# Refining a nanobody against a fungal cupin protein

The target is a Cupin 2 conserved barrel domain-containing protein from the leotiomyceta fungi, and the sequence used may be just one domain of it. The site combines a strand surface rich in aromatic side chains with a neighboring loop of prolines and histidines.

Target sequence: MTLGLFHSSRTSATPYVYSVKRMVNPDRNDNILRTHSSMSSTKTTSRAEDEKTVREWGFNHVFTWTDGPLVHYPPHSHSGLTTHLIRQGSLTITYPRDSNPTKEKFGAGARIDVPASKVHEVWMGNEGCEYVIGE

The binder is a nanobody (VHH) of 121 residues.

Starting sequence: EVQLVESGGGLVQPGGSLRLSCAASGSIYRIIRMAWYRQAPGKGRELVAGINSGGSISYADSVKGRFTISRDNAKNTLYLQMNSLRPEDTAVYYCAFLLILSAGDPAPDYWGQGTLVTVSS

Predicted complex (target, then binder):
């Protein structure tokens, strides 16, 4: 399954499309590599597998968080780069200090990087959101 | 300057209970999240339980049904009630708050120094 909303071009980074639900390489826009055995390749990756993936991206402090429906994080920023790998549900993010801010919604499989010191605001979707944070 | 101080750790038998507290002091504009993490010897740090400003709560699968996170916003204090403790719960437990000190400022996590929980007979 591809949860590709258009990658966010409103971050300082070049937009990325990360394929979906598993096996996303952060340095590549490698579409998910398929594994092809007689076993189903549609198994959902575990929380531990996704946390390992985010650690392999180079983040030292990695954890998974679940927020309920419509949870709102007001405008804030972090001193370092942060990443968010969405496991389930969705979130919407905006960068209110951009010239023409827009809201972008992201679902499971998406990787969202927020640059150091970039002010952002987030709303969790109607179904909530589970995501892996790397810092 | 914000400080987080954990308390309530100790030695307890399997099946026992402990209640951890984490008190935040200092000038705080807004608390976005509060969480308990733990780190056993030779292991990475893992989330145990967390609660955000909107009241959403998250638990690690290994502690669901046994641990309860709660908060007292008036005292900027986070709690973890740990029941039915097992030897594998042995770890240093850390609290961490995601704090905004001033509108628009960076909000790094603030961490306590940790409190040791040992579960053994």
């Amino acid at each position: 399954m591809t949860l590709g909303l258009f990658h966010s071009s409103r971050t300082s980074a070049t937009p990325y499309v990360y394929s979906v639900k598993r096996m996303v390489n952060p340095d590549r826009n490698d579409n998910i590599l398929r594994t092809h055995s007689s076993m189903s390749s549609t198994k959902t990756t575990s929380r531990a597998e996704d946390e390992k993936t985010v650690r392999e991206w180079g983040f030292n402090h990695v954890f998974t968080w679940t927020d309920g429906p419509l949870v709102h994080y007001p405008p804030h920023s972090h001193s370092g780069l942060t990443t968010h790998l969405i496991r389930q549900g969705s979130l919407t993010i905006t960068y209110p200090r951009d010239s023409n801010p827009t809201k972008e919604k992201f679902g499971a499989g998406a990787r969202i990087d927020v640059p150091a010191s970039k002010v952002h605001e987030v709303w969790m979707g109607n179904e909530g959101c589970e995501y892996v944070i790397g810092e | 300057e914000v400080q987080l101080v954990e308390s309530g750790g100790g030695l307890v038998q399997p099946g026992g209970s402990l209640r951890l507290s984490c008190a935040a002091s200092g000038s705080i504009y807004r608390i976005i999240r509060m969480a308990w993490y733990r780190q056993a010897p030779g292991k990475g740090r893992e989330l145990v339980a967390g609660i955000n400003s909107g009241g959403s709560i998250s638990y690690a699968d290994s502690v669901k049904g046994r641990f309860t996170i709660s908060r007292d916003n008036a005292k900027n204090t986070l709690y973890l009630q740990m029941n039915s403790l097992r030897p594998e719960d042995t770890a240093v437990y850390y609290c961490a708050f995601l704090l905004i000190l001033s509108a628009g400022d960076p909000a790094p996590d603030y961490w306590g120094q940790g409190t040791l929980v040992t579960v053994s007979s």

Residues are numbered sequentially along each chain, without an antibody numbering scheme. All structures and outcomes here are computed predictions rather than measurements, so real binding may differ.

At the start, binder framework residues Y37 and L47 rest against target F63, while binder R33, A35 and L47 gather around target W65. CDR2 hydrogen bonds to target D67, G68 and Y73, and CDR3 reaches target H78. Each trial alters the parent, meaning the best design so far.

## The aromatic strand surface and the histidine loop

Trial 1. Once R33K/S58N/D105E is introduced, the nanobody becomes a tighter binder in the prediction. In CDR1, R33 lies against target W65 and Y73 and hydrogen bonds to Y73 and Y131, whereas the slimmer K33 keeps only the W65 contact. In CDR2, S58 merely grazes target T64 through T66, but N58 rests on W65 and hydrogen bonds to the T66 backbone. Binder position 105 has no lasting contact in either form.

The binder also shifts, losing the packing of its R30 on target P74 and its I32 on target H76, but separating its D109 from the like-charged target E135. Better anchoring on the strand and less repulsion may both contribute, though no single substitution can be credited. This variant becomes the parent.

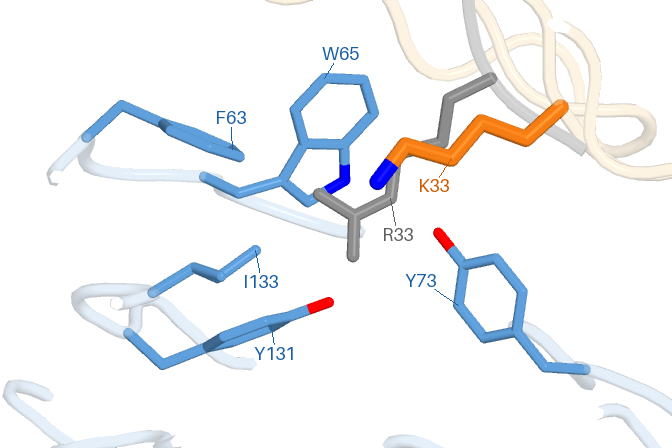
R33K beside target W65, Y73 and Y131, with the old side chain in gray, the new one in orange and target residues in blue. Each close-up shows one of several predicted models, with close polar atoms joined by dashes; some don't hold up in repeat predictions, and the text doesn't count them.

Trial 2. For this binder, L98S/P106Y/D109S is predicted to hinder binding greatly. In the parent's CDR3, L98 lies against target H76 and H78, P106 meets target R97 and V119, and D109 both touches and hydrogen bonds to H78. The variant cannot be placed reliably, so its contacts are unknown. The short serines may fall out of reach of the histidines, while tyrosine trades a compact, rigid residue for a bulky one. The parent stays.

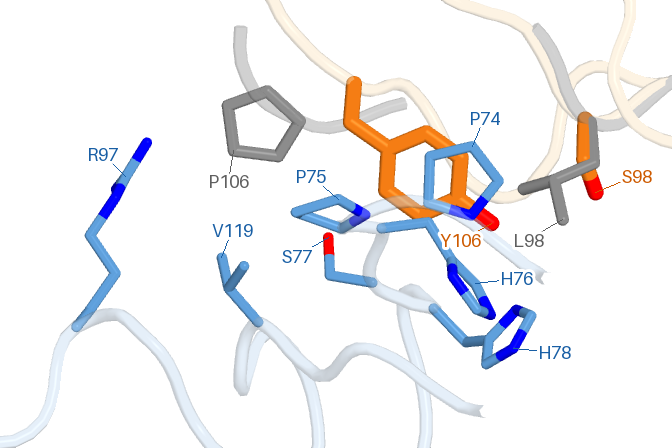
P106Y and L98S overlaid on the parent's pose, near target H76, H78, R97 and V119.

Trial 3. G50F/L98Q versus the parent: much weaker in the model. Binder G50 sits at the very edge of target W65, and binder L98 covers the target histidines. No dependable arrangement emerges for the variant. A phenyl ring could crowd the tryptophan, and polar glutamine could be a poor stand-in for leucine against the histidine rings. Neither substitution is kept.

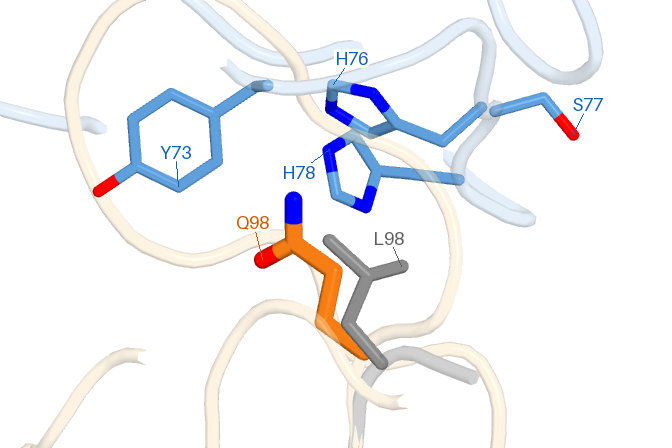
L98Q overlaid on the parent's pose, with target Y73, H76, S77 and H78.

Trial 4. The change is G54A/N58S/D109Q, and the predicted hold on the target is far looser. Binder G54 has no regular partner in the parent, but N58 bonds to the target T66 backbone and D109 to target H78. The variant's position is uncertain. Disturbing polar anchors in both CDR2 and CDR3 is a plausible cause, and the parent is retained.

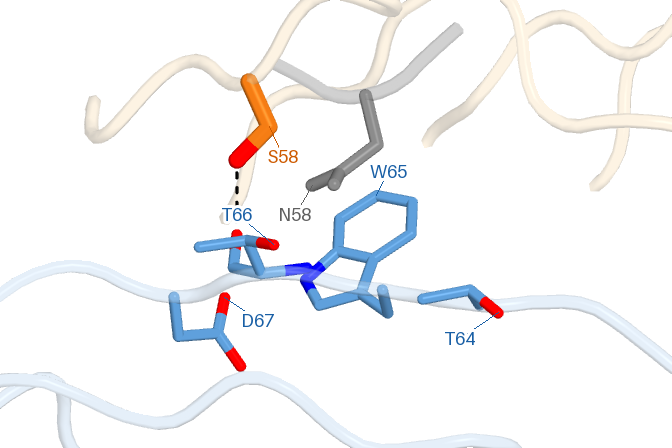
N58S alongside target T64, W65, T66 and D67.

Trial 5. If K33R/N58S/D109Q is engineered into this binder, the target is expected to find it a looser partner. In a shifted pose, binder R33 keeps the contact with target W65 and adds a salt bridge to E135. Binder S58 leaves target W65 and T66 for F63 and the T64 backbone, and binder Q109 only brushes target H78. The new interactions apparently do not repay what is lost, so the parent stands.

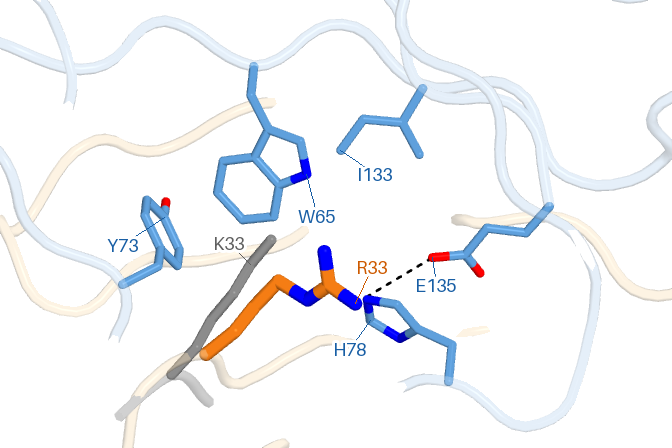
K33R among target W65, Y73, H78 and E135.

Trial 6. The computed consequence of I32P/N58P/I100L is greatly weakened binding. In the parent, binder I32 nestles against target Y73 and P74, and binder I100 also meets P74. The variant has no trustworthy pose. Proline restricts the backbone and lacks an amide hydrogen, so it may distort CDR1 or CDR2, and it cannot reproduce the side-chain bond from binder N58 to target T66. The substitutions are dropped.

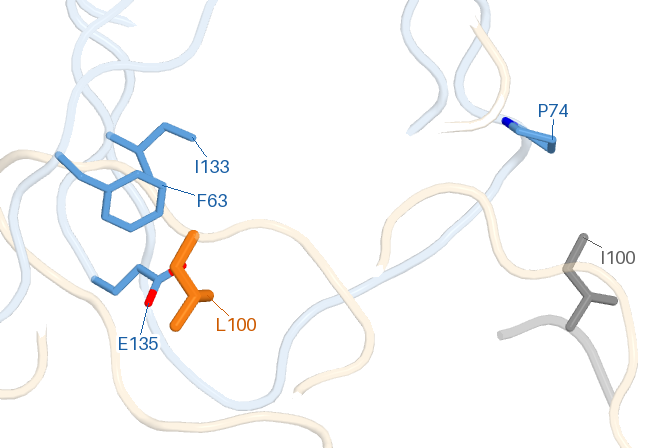
I100L overlaid on the parent's pose, with target F63, P74, I133 and E135.

## CDR2 beside the target tryptophan

Trial 7. Once G50Y/P108A is introduced, the nanobody is predicted to become a far weaker binder. The original residues make only glancing contact, G50 with target W65 and P108 with target S77, and the variant's placement is unresolved. As with phenylalanine, a large ring at binder position 50 may not fit: a glycine with little contact does not necessarily mark an empty pocket. The alanine's effect cannot be separated, and the parent remains.

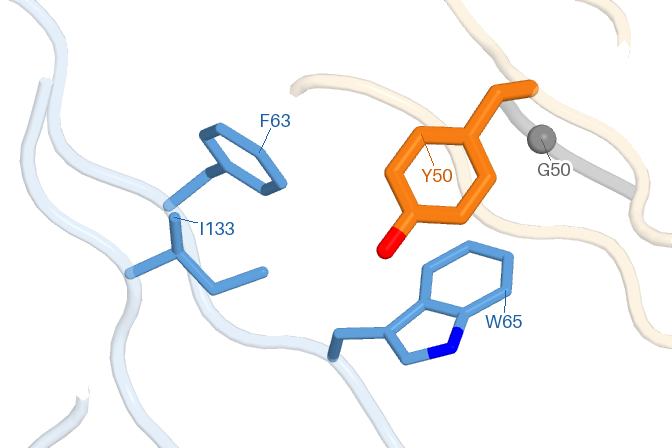
G50Y near target F63, W65 and I133.

Trial 8. For this binder, N58G severely hinders modelled binding. Glycine removes the side chain that lies on target W65 and bonds to the T66 backbone, and the complex is no longer predicted with confidence. Because the substitution comes alone, it shows that binder position 58 matters in itself, probably through those contacts, although added backbone flexibility could also play a part. N58 stays.

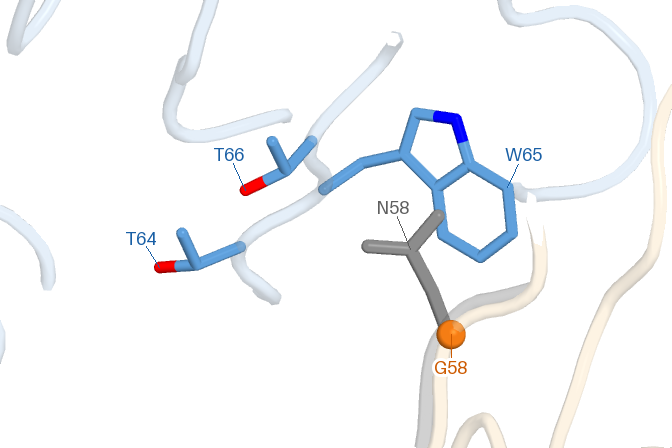
N58G next to target T64, W65 and T66.

## CDR3 along the histidine loop

Trial 9. L98I/G104R versus the parent: weaker, by prediction. Binder I98 meets target H76 and H78 just as leucine does, and binder position 104 has no persistent contact before or after. The contacts do not explain the decline, and the parent is unchanged.

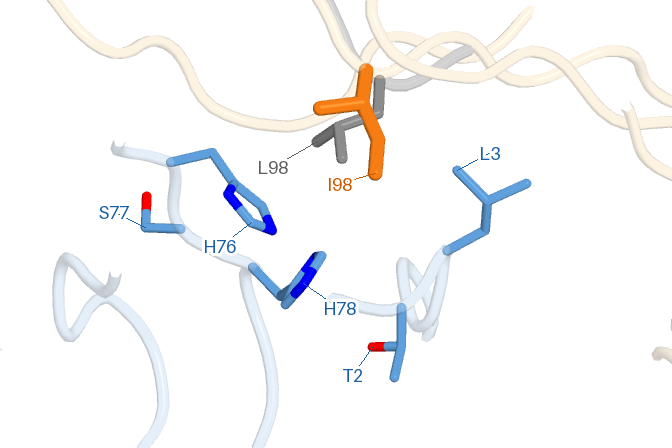
L98I with target H76, S77 and H78.

Trial 10. The change is P108L, and the computed hold on the target is far tighter. Leucine, like proline, only skims target S77. The gains appear next door, where binder A107 forms a backbone-to-backbone hydrogen bond with target P75 and settles against H76, although binder I100 loses its contact with target P74.

Proline constrains both its own backbone and that of the preceding residue, so replacing it may let CDR3 lie closer along the target loop. Any such benefit from alanine in trial 7 could have been masked by G50Y. The P108L variant becomes the parent.

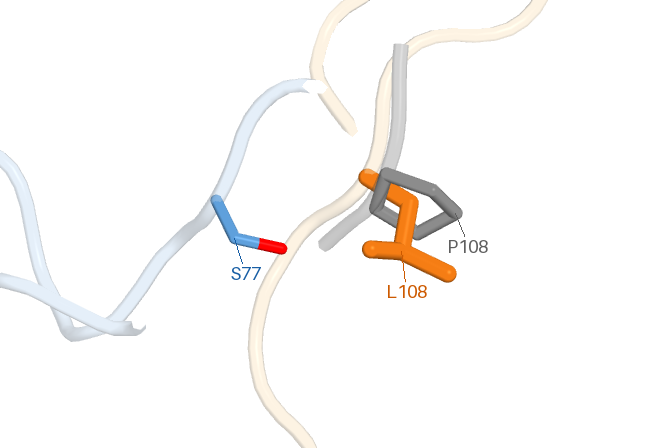
P108L beside target S77.

Trial 11. With K33R/L108D engineered in, the target is expected to find the binder a much looser partner. Yet binder R33 adds packing and a hydrogen bond with target Y73, binder D108 bonds to target S77, and binder P106 gains contact with target P75. These additions do not account for the result. Stripping water from aspartate or accommodating the larger arginine may cost more than the new bonds return. The parent keeps K33 and L108.

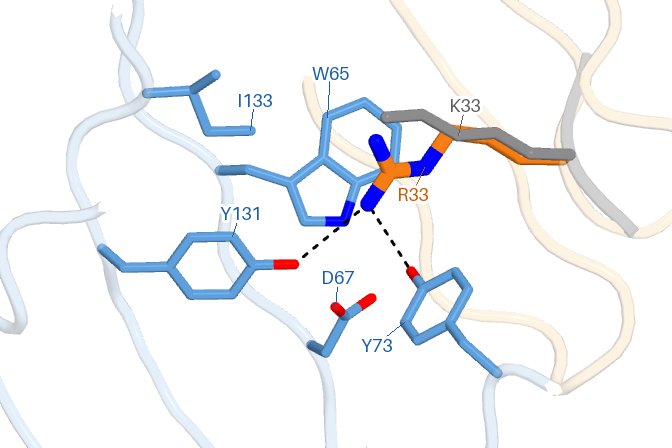
K33R near target W65, D67, Y73 and Y131.

## The end of the target strand and the surrounding contacts

Trial 12. The predicted consequence of G54A/S56N is strengthened binding. Binder N56 preserves serine's hydrogen bond to the target G68 backbone and also leans on D67. Binder A54 comes just within reach of target V71, while binder N52 gives up its bond to target Y73. The slightly larger side chains may fill this edge of the interface better, though their shares are unknown. Both are carried into the new parent, which also suggests that G54A is not the main problem in trial 4.

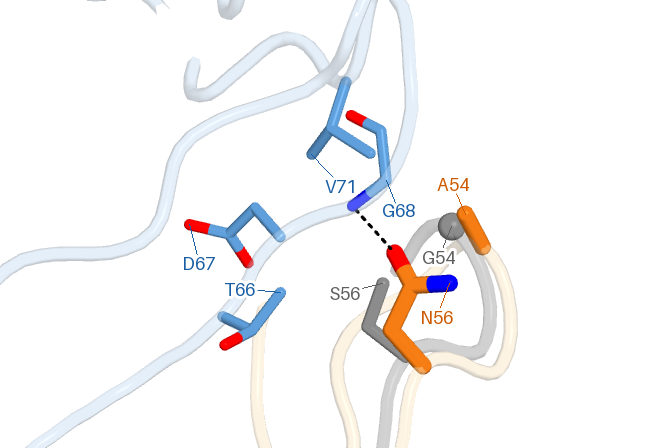
S56N and G54A with target T66, D67, G68 and V71.

Trial 13. Once G50S/N52T/N58F is introduced, the nanobody becomes a much weaker binder in the model. In the parent, N52 bonds to target D67, N58 bonds to the target T66 backbone, and G50 borders target W65. No reliable complex is available for the variant. Phenylalanine cannot supply asparagine's hydrogen bond, threonine may not reach D67, and even serine could crowd W65. The parent stays.

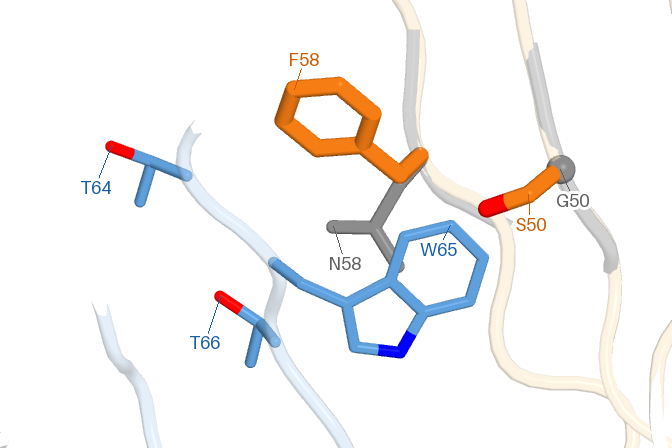
N58F and G50S overlaid on the parent's pose, beside target T64, W65 and T66.

Trial 14. For this binder, R30F/N58M is predicted to hinder binding sharply. Binder R30 only grazes target P74, and F30 finds no stable partner. Binder M58 lies against target T64 and W65 but lacks the hydrogen bond to T66. This suggests that nonpolar packing cannot replace asparagine's amide, although R30F may share the blame. Neither substitution is adopted.

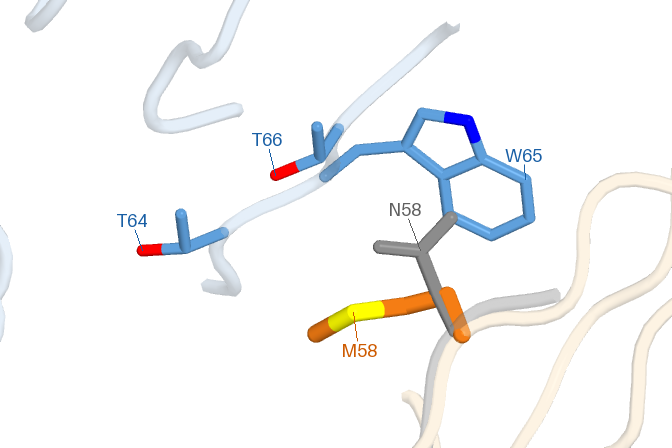
N58M against target T64, W65 and T66.

Trial 15. G50L/L98I/D109P versus the parent: far weaker, as computed. The parent's L98 rests on target H76 and its D109 bonds to target H78, while the variant's binding position is uncertain. Proline cannot make that side-chain bond and may bend CDR3, and leucine at binder position 50 again puts bulk beside target W65. The parent is retained.

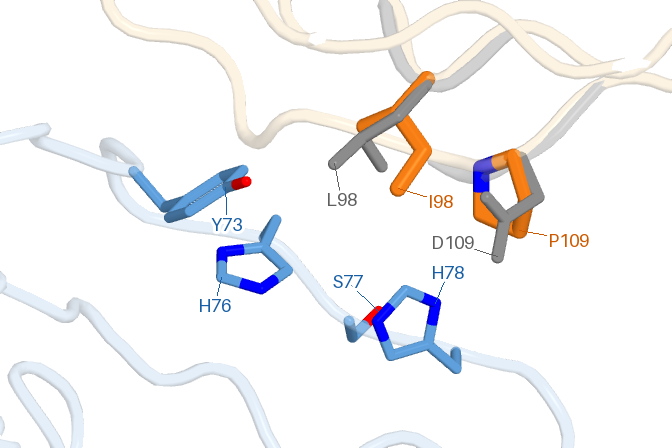
D109P and L98I overlaid on the parent's pose, with target Y73, H76, S77 and H78.

Trial 16. The change is I32S/N56R/L98M, and the expected hold on the target is much looser. In the parent, I32 meets target Y73 and P74, N56 fits against target D67 and G68, and L98 touches target H76. The variant yields no convincing pose. Serine probably sacrifices nonpolar contact, and arginine, despite the nearby acidic D67, may be too long to keep the bond to G68. These substitutions are set aside.

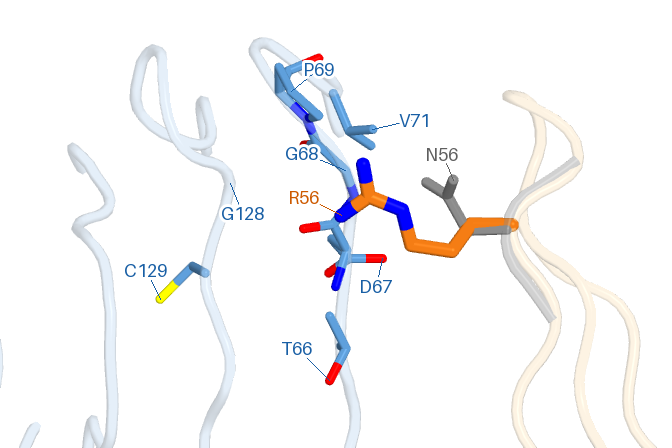
N56R overlaid on the parent's pose, near target D67, G68, P69 and V71.

## The whole interface

The best design overall comes from trial 12. It carries R33K/G54A/S56N/S58N/D105E/P108L and is predicted to bind far better than the starting nanobody, with a confidently modelled interface.

Final sequence: EVQLVESGGGLVQPGGSLRLSCAASGSIYRIIKMAWYRQAPGKGRELVAGINSAGNINYADSVKGRFTISRDNAKNTLYLQMNSLRPEDTAVYYCAFLLILSAGEPALDYWGQGTLVTVSS

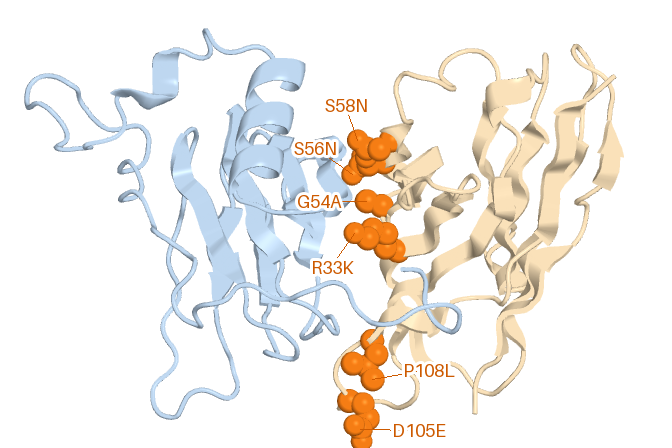
The final complex, with the target in pale blue, the binder in pale orange and side chains that differ from the start as orange spheres.

Along the target strand, the predictions favor compact amides in CDR2. Binder N58 has the clearest support, resting on target W65 while bonding to the T66 backbone, and binder N52 and N56 extend the hydrogen bonding to target D67 and G68. The target's rings are covered by aliphatic groups: binder L47 on F63 and W65, binder K33 on W65, and binder I32 on Y73 and P74. Designs with lysine at position 33 fare better than those with arginine, though that exchange is never tested alone. Framework salt bridges, also untested, join binder R45 to target E135 and binder D61 to target R47.

At the histidine loop, the predictions favor leucine over proline at binder position 108, with the backbone of binder A107 bonding to target P75 and S77. They also favor retaining binder L98 against target H76, binder P106 against target V119 and binder D109 bonded to target H78.

The predictions argue against replacing N58 and, on the evidence of combined substitutions, against enlarging G50, placing aspartate at 108, or exchanging I32, L98 or D109 in the binder. Overall they favor modest side chains and a close fit to the target's backbone over added bulk or charge.